# Side-chain chemistry at the interface between a minibinder and a DUF4232 protein

Target, a DUF4232 domain-containing protein from Streptomyces: MAIEAGSVCTSLTDRRYEVSCGTTAFGDIRYNCTAGQRVRCPRTAAVTLRNVGRIPMAVIVVSGVREGDRRFAPPTALAPGSTVTLRPRPEGGYFFDILVRSVKPGHGVVKVLAVR

Starting minibinder, 94 residues: QPPPIVVDVTAAELEELDRLYKIVGMTEDKAEEREALRKLRAIHEKHGVPFDPREFLEAEVVSIGVIPSGDYLWVYLEFDDGEVKIYQFRRVPQ

Folding the sequences together gives this model.
């Protein structure tokens, strides 16, 4: 299911496991772009998240210049109540996924406020 | 970020890697974690991936991402000193 404004991503545990918030399919966090297509594949330029839970979170953007290239950004802290806007690196590249993890015991809850 | 370590594996191995890395990331049972790590090490050794004690000693991996993507399984590992290792496991016909 593609993420959209209002989507919720929940960490299932305080273990070290990173939860994927995207489709993780073939080229974009929202759009399942089949490799080898000649048509323009829409791409997500940004995702704005808010930590709506009580537990500090860490988020990782997964992006790259081509479908076979995954760059995992350094974790970004997202404190309860805080908002962050995440973008692919490089700008204009593929936005493949967002990984989320609780930093402390308990369930973390992150809400998608906007996608572009 | 370091470049990914690319490992060509069978379809069965790709499924097993997905399962085992998720156990390592999620289990609270130390015996289960140890067994999963043993099996992971066996697959690594079969494919010529050098042994890295940081991956197989449970105290040193502080973050693990397991991301299937078509014929690929991407595995992100972060260690307690902040160093990162990334695998790209690719299913190939055998």
């Amino acid at each position: 299911m593609a993420i959209e404004a209002g989507s919720v991503c929940t960490s299932l545990t305080d273990r070290r496991y990173e939860v994927s918030c995207g489709t993780t399919a073939f080229g974009d966090i929202r759009y399942n772009c089949t490799a080898g297509q000649r048509v323009r594949c829409p791409r997500t330029a940004a995702v704005t998240l808010r930590n709506v839970g009580r537990i500090p979170m860490a988020v990782i953007v997964v992006s790259g210049v081509r479908e076979g290239d995954r760059r995992f950004a350094p974790p970004t802290a997202l404190a309860p109540g805080s908002t962050v806007t995440l973008r692919p690196r490089p700008e204009g590249g593929y936005f493949f996924d967002i990984l989320v993890r609780s930093v402390k015991p308990g369930h973390g809850v992150v809400k998608v406020l906007a996608v572009r | 970020q370091p470049p990914p370590i690319v490992v060509d594996v069978t379809a069965a191995e790709l499924e097993e890697l997905d399962r085992l890395y998720k156990i390592v990331g999620m289990t609270e049972d130390k015996a289960e974690e140890r067994e999963a790590l043993r099996k992971l090490r066996a697959i690594h050794e079969k494919h010529g991936v050098p042994f890295d004690p940081r991956e197989f000693l449970e105290a040193e991996v502080v973050s693990i991402g397991v991301i299937p993507s078509g014929d690929y399984l991407w595995v992100y590992l972060e260690f307690d000193d902040g160093e990162v290792k990334i695998y790209q496991f690719r299913r190939v016909p055998q």

The site consists mainly of two target loops, one carrying R16, Y17 and E18, the other R70, R71 and F72, together with I60 and L99 from the target's strands. The binder meets the R16 loop with its helices and the backbone of strand 2, while side chains from strands 2 to 4 cover target F72. All structures and effects on binding described here come from computation rather than measurement. Each design is made from the best so far, called the working design, which is initially the starting sequence.

## Helix 1 and the face of the sheet

With G25→F + M26→F in place, the binder is predicted to underperform the working design. In helix 1, M26 rests against target Y17 and G25 just grazes target R15 to Y17. The variant yields no reliable model of the complex, so crowding of that loop by two aromatic rings is only an inference.

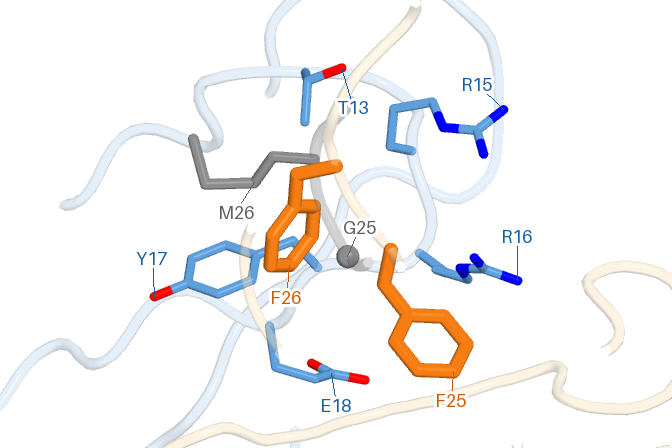
G25→F + M26→F laid onto the earlier pose near target R15, R16 and Y17, with old side chains gray, new ones orange and target residues blue. Only one of the repeated predictions is pictured each time, with dashes for its possible hydrogen bonds; the text goes by what most predictions agree on, which may be fewer bonds.

Introducing Y76→D + E78→Y is expected to lower binding. On strand 3, Y76 lies against target I60 and F72, while E78 only brushes target P75. The new contacts cannot be placed with confidence, but a short, charged aspartate seems a poor cover for that hydrophobic patch.

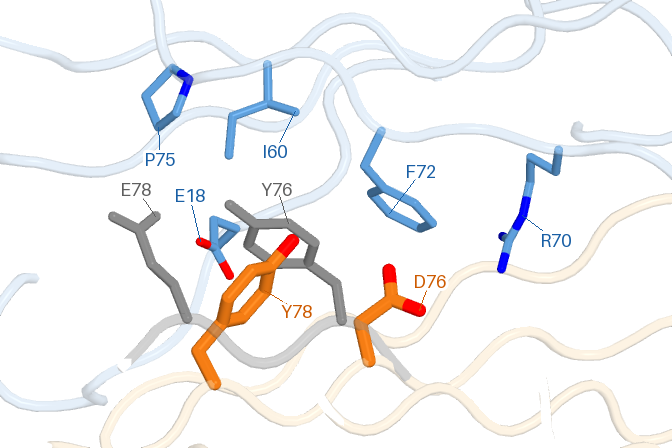
Y76→D + E78→Y beside target I60, F72 and P75.

For G25→A + S63→A + W74→Y, the predicted direction of binding is downward. Alanine removes the strand 2 hydroxyl that hydrogen-bonds to target E18, tyrosine shrinks the strand 3 ring lying on target G68 and R70, and A25 adds a methyl near the R16 loop. No dependable pose emerges, and any of these could be responsible.

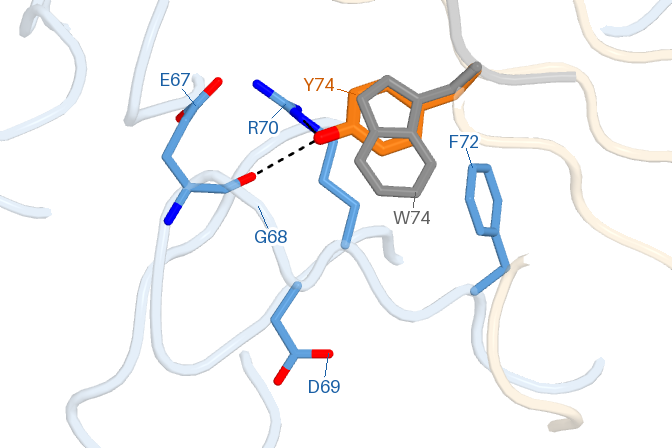
W74→Y beside target G68, R70 and F72.

The modelled interface after V24→R + S69→N is plausibly less stable. V24 in helix 1 hydrogen-bonds through its backbone to target R16, and S69 on strand 2 bonds to target R70 and the backbone of target A25. The variant's placement is uncertain; arginine may repel R16, or the longer asparagine may fail to reproduce serine's geometry.

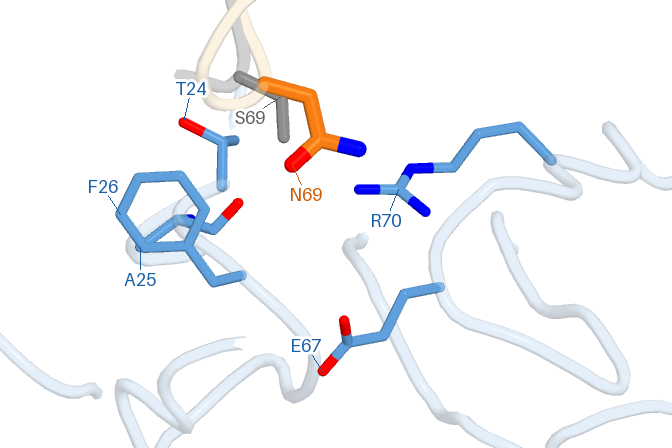
S69→N laid onto the earlier pose near target A25 and R70.

Relative to the working design, V61→E + S69→V gives a poorer predicted binder. Loop residue V61 bonds to target R16 through its backbone, which glutamate could in principle still do. Valine at 69, however, has no hydroxyl to offer target A25 and R70. This is a reasonable suspect, though there is no trustworthy pose to confirm it.

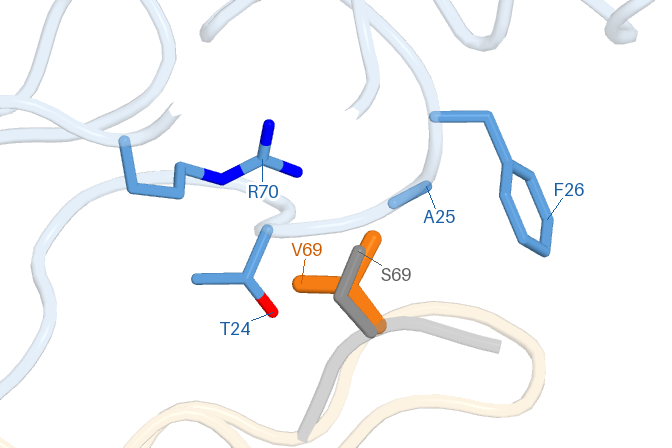
S69→V laid onto the earlier pose near target A25, F26 and R70.

With Q1→V + G25→Y + Y76→M in place, the binder is predicted to fall behind the working design. The terminal Q1 leans on target R71 and hydrogen-bonds to the backbone of target R70 and F72, which a valine side chain cannot do. The design also adds bulk beside the R16 loop and takes a ring off target I60 and F72. Its own contacts remain unresolved.

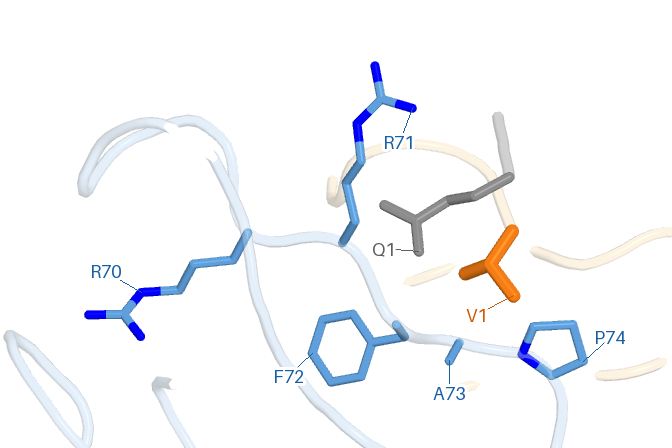
Q1→V beside target R70, R71 and F72.

## Around target E18 and F72

Introducing E33→R + Y76→R is predicted to raise binding greatly. R76 keeps tyrosine's contacts with target I60 and F72 and adds a salt bridge to target E18, despite the nearby positive charge of target R101. Arginine plausibly suits this spot because it has both an aliphatic stem and a charged tip. Binder S63 also gains packing and a hydrogen bond with R101, and the backbone of binder G65 bonds to E18.

In helix 2, R33 exchanges a salt bridge with target R16 for a close like charge, and the binder's V24 backbone loses its bond to R16. The contacts therefore point to R76 as the source of the gain, although neither change is tested alone. This becomes the working design.

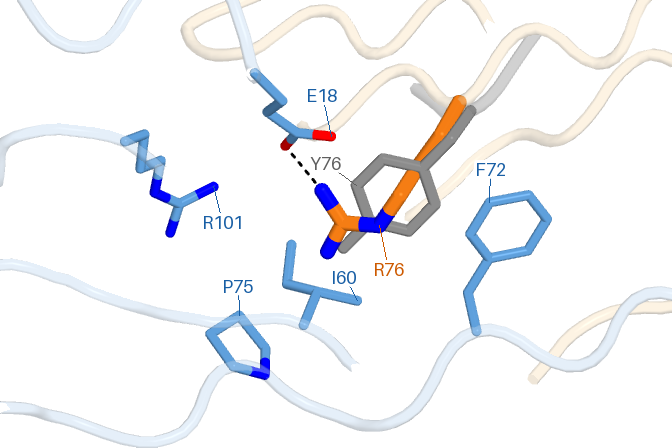
Y76→R among target E18, I60, F72 and R101.

For M26→E + W74→F + F79→Y, computed binding moves sharply downward. M26 now touches target L12 and Y17, and W74 spans target D69, R70 and F72; F79 on strand 3 makes no lasting target contact. With no credible pose, a charge at a hydrophobic contact and a smaller ring are both possible explanations.

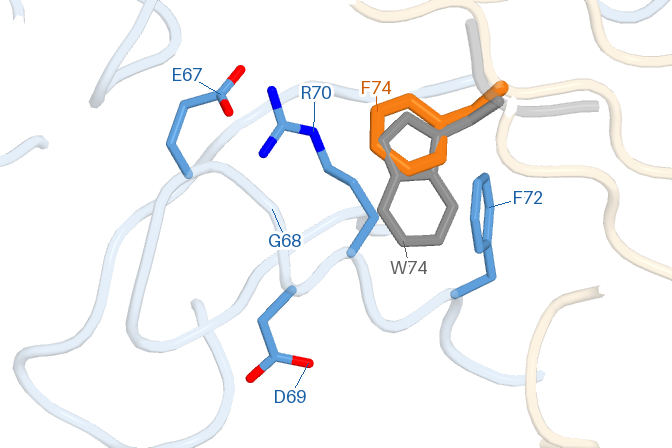
W74→F beside target D69, R70 and F72.

The modelled interface after S63→N + P68→I is plausibly far less stable. S63 hydrogen-bonds to target E18 and R101, an arrangement a larger amide may not fit. P68 has no consistent contact with the target, but replacing it could reshape strand 2. The variant cannot be reliably positioned.

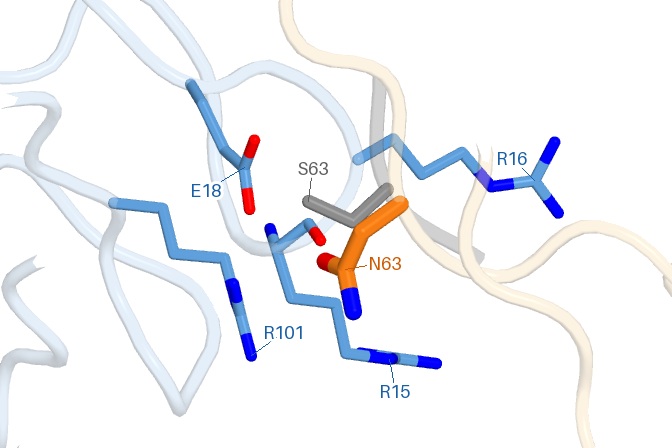
S63→N beside target R16, E18 and R101.

Relative to the working design, G65→K + W74→S gives a much poorer predicted binder. The G65 backbone bonds to target E18, where there may be little room for lysine, and serine gives up the broad surface that W74 lays over target D69, R70 and F72. Neither idea can be checked against a convincing pose.

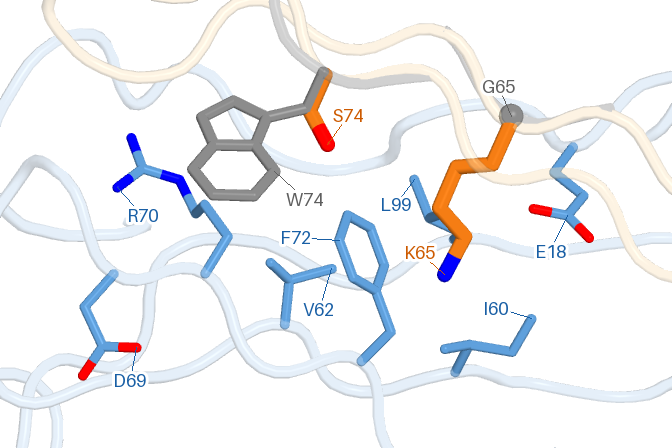
G65→K + W74→S laid onto the earlier pose near target E18, R70, F72 and L99.

With G25→P + S63→I in place, the binder is predicted to underperform the working design by a wide margin. G25 only skims target R16 and Y17, but proline could distort helix 1. Isoleucine cannot make the hydrogen bonds of S63 with target E18 and R101. How the variant would sit is unclear.

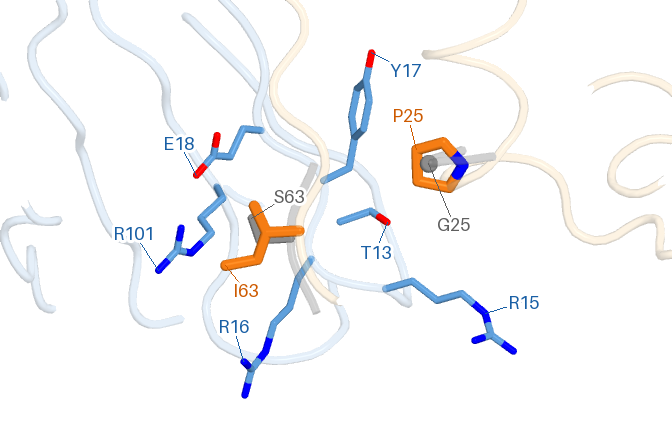
G25→P + S63→I near target R16, Y17, E18 and R101.

Introducing Q1→N + I64→A is expected to lower binding greatly. Asparagine shortens the reach of position 1 toward the backbone of target R70 and F72. I64 pairs backbone to backbone with target R16 and E18; alanine keeps those groups but favors strand structure less, which might loosen the pairing. The model offers no firm replacement contacts.

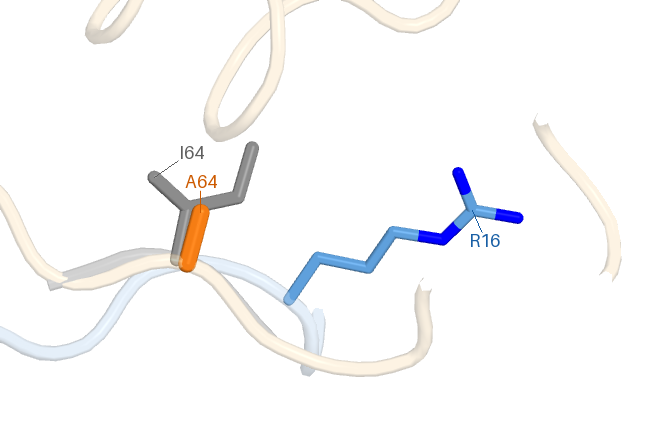
I64→A beside target R16.

For Q1→S + R76→N, the predicted direction is steeply downward. Both side chains become shorter. Serine may fall short of the target's R70 to F72 segment, while asparagine cannot form a salt bridge with target E18 and offers less surface to target I60 and F72. No secure pose results, and the two effects cannot be separated.

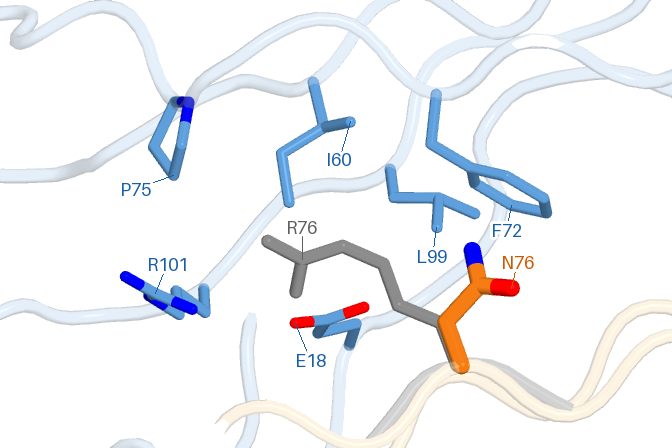
R76→N laid onto the earlier pose near target E18, I60, F72 and R101.

## Strand 2, its preceding loop and the interface rim

The modelled interface after V62→T + Y72→R is plausibly more stable. Before and after, loop position 62 makes only glancing contact with target R15 and R16, as does strand 3 position 72 with target G68. The contacts do not explain the gain. Both changes enter the working design.

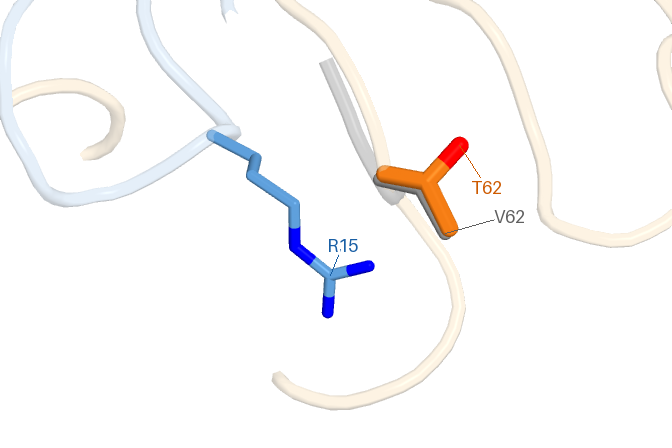
V62→T near target R15.

Relative to this working design, M26→G + I64→L gives a far poorer predicted binder. Glycine removes the side chain resting on target L12 and Y17 and may weaken helix 1. Leucine lacks the β-branching of I64, which lies against target R16 and pairs with that loop's backbone. The variant has no well-defined pose to distinguish these costs.

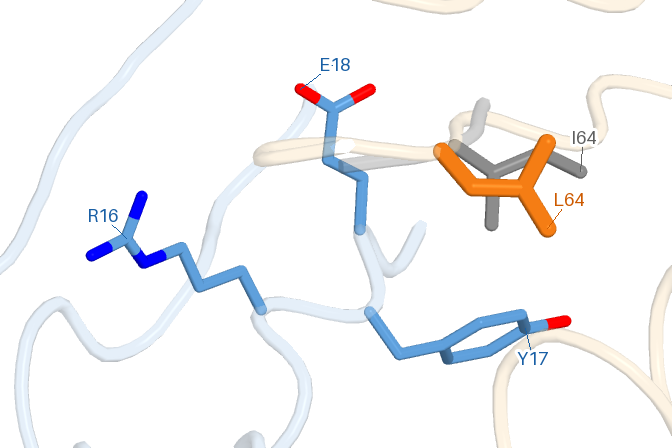
I64→L beside target R16, Y17 and E18.

With I64→L + I67→M + W74→Y in place, the binder is predicted to fall far behind the working design. Besides altering the paired strand at 64, the design replaces I67, seated on target F72 and L99, with a more flexible chain, and shrinks the ring over target D69, R70 and F72. Its pose is uncertain, but the loss from such conservative changes suggests that shape matters alongside hydrophobicity.

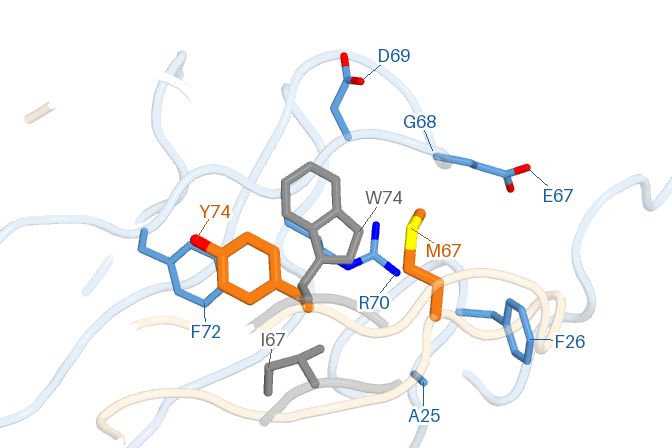
I67→M + W74→Y laid onto the earlier pose near target D69, R70 and F72.

Introducing A59→E + E60→N + V61→H is expected to raise binding. In the loop before strand 2, position 60, previously without a stable contact, now bonds through its backbone to target R16. H61 lies against target R15, whereas valine only grazed R16, and position 59 stays uninvolved. The binder's F56 backbone also gains a bond to R16, while S63 releases target R101 and G65 loses its bond to target E18. A better-seated loop may outweigh those losses, and all three changes join the working design.

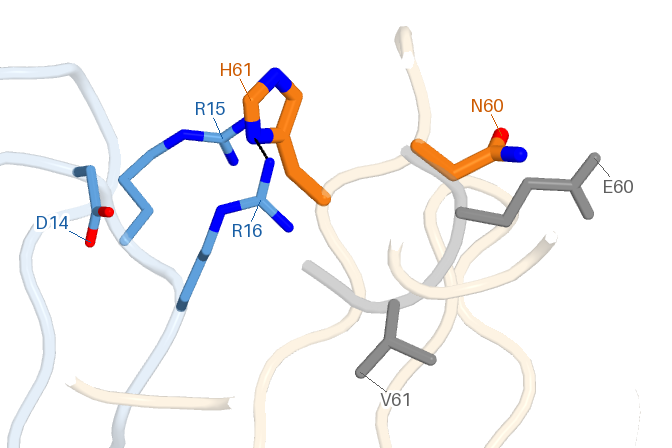
E60→N + V61→H near target D14, R15 and R16, with the old binder laid onto the new pose.

For Y21→W + E28→K, predicted binding shows essentially no shift. Position 21 in helix 1 has no persistent target contact with either ring, and loop position 28 gives up only a marginal one with target T13. The bond from binder F56 to target R16 disappears at no evident cost. The working design is kept.

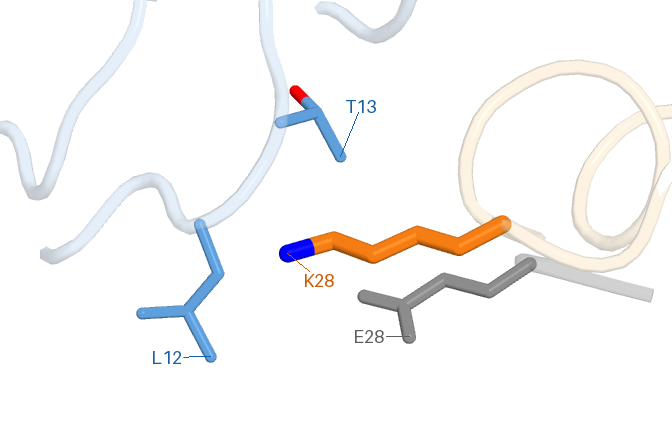
E28→K near target L12 and T13.

The modelled interface after V24→S + T62→V is plausibly as stable as before. Both positions remain at the fringe of target R16, with V62 also brushing target R15. Binder H61 gains contact with R16 as F56 loses its bond there. Threonine at 62 thus appears dispensable in this setting, but neither change is carried forward.

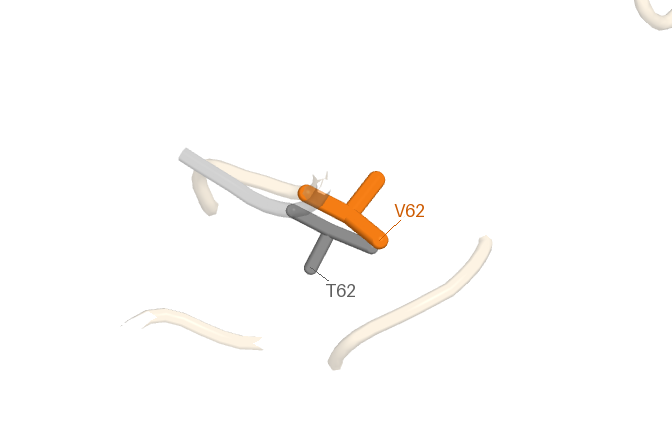
T62→V, with no target residue close enough to be drawn.

## The assembled interface

The best design carries E33→R + A59→E + E60→N + V61→H + V62→T + Y72→R + Y76→R. Its interface is modelled with confidence, and it is predicted to bind far better than the starting design.

Its sequence: QPPPIVVDVTAAELEELDRLYKIVGMTEDKAERREALRKLRAIHEKHGVPFDPREFLEENHTSIGVIPSGDRLWVRLEFDDGEVKIYQFRRVPQ

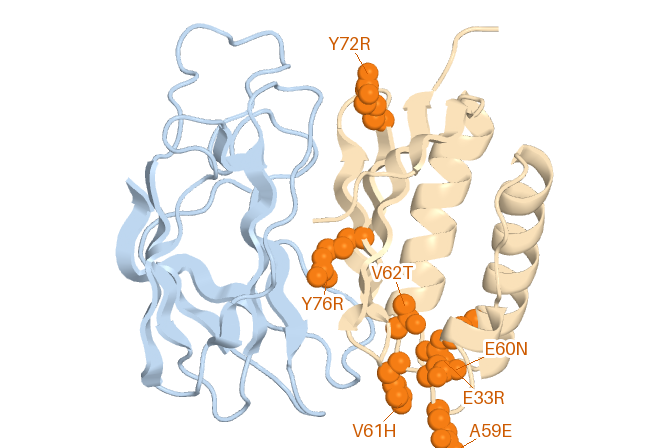
The final complex, with the target pale blue, the binder pale orange and side chains that differ from the start as orange spheres.

The predictions favor a binder that pairs its backbone with the target's R16 loop while covering target F72. Binder I64 provides the pairing, beside a small hydroxyl at 63 for target E18. Around F72, the preferred surface has a branched isoleucine at 67 and a broad tryptophan at 74, joined by the untested I86. At 76, a long, positive side chain appears best suited to cross target I60 and F72 and reach E18, while binder E78 forms a salt bridge with target R101.

At the edges, the favored designs keep glutamine at 1 for target R71, serine at 69 for target R70 and methionine at 26 for target L12 and Y17. Their loop offers backbone bonds to target R16 at 56 and 60, and a histidine at 61 to target R15.

The predictions disfavor designs that enlarge the glycines at 25 or 65, replace the serines at 63 or 69, shrink W74, or substitute Q1, M26, I64 or I67. Because every design combines changes, these preferences are inferences, firmest where different replacements repeatedly accompany weaker predicted binding.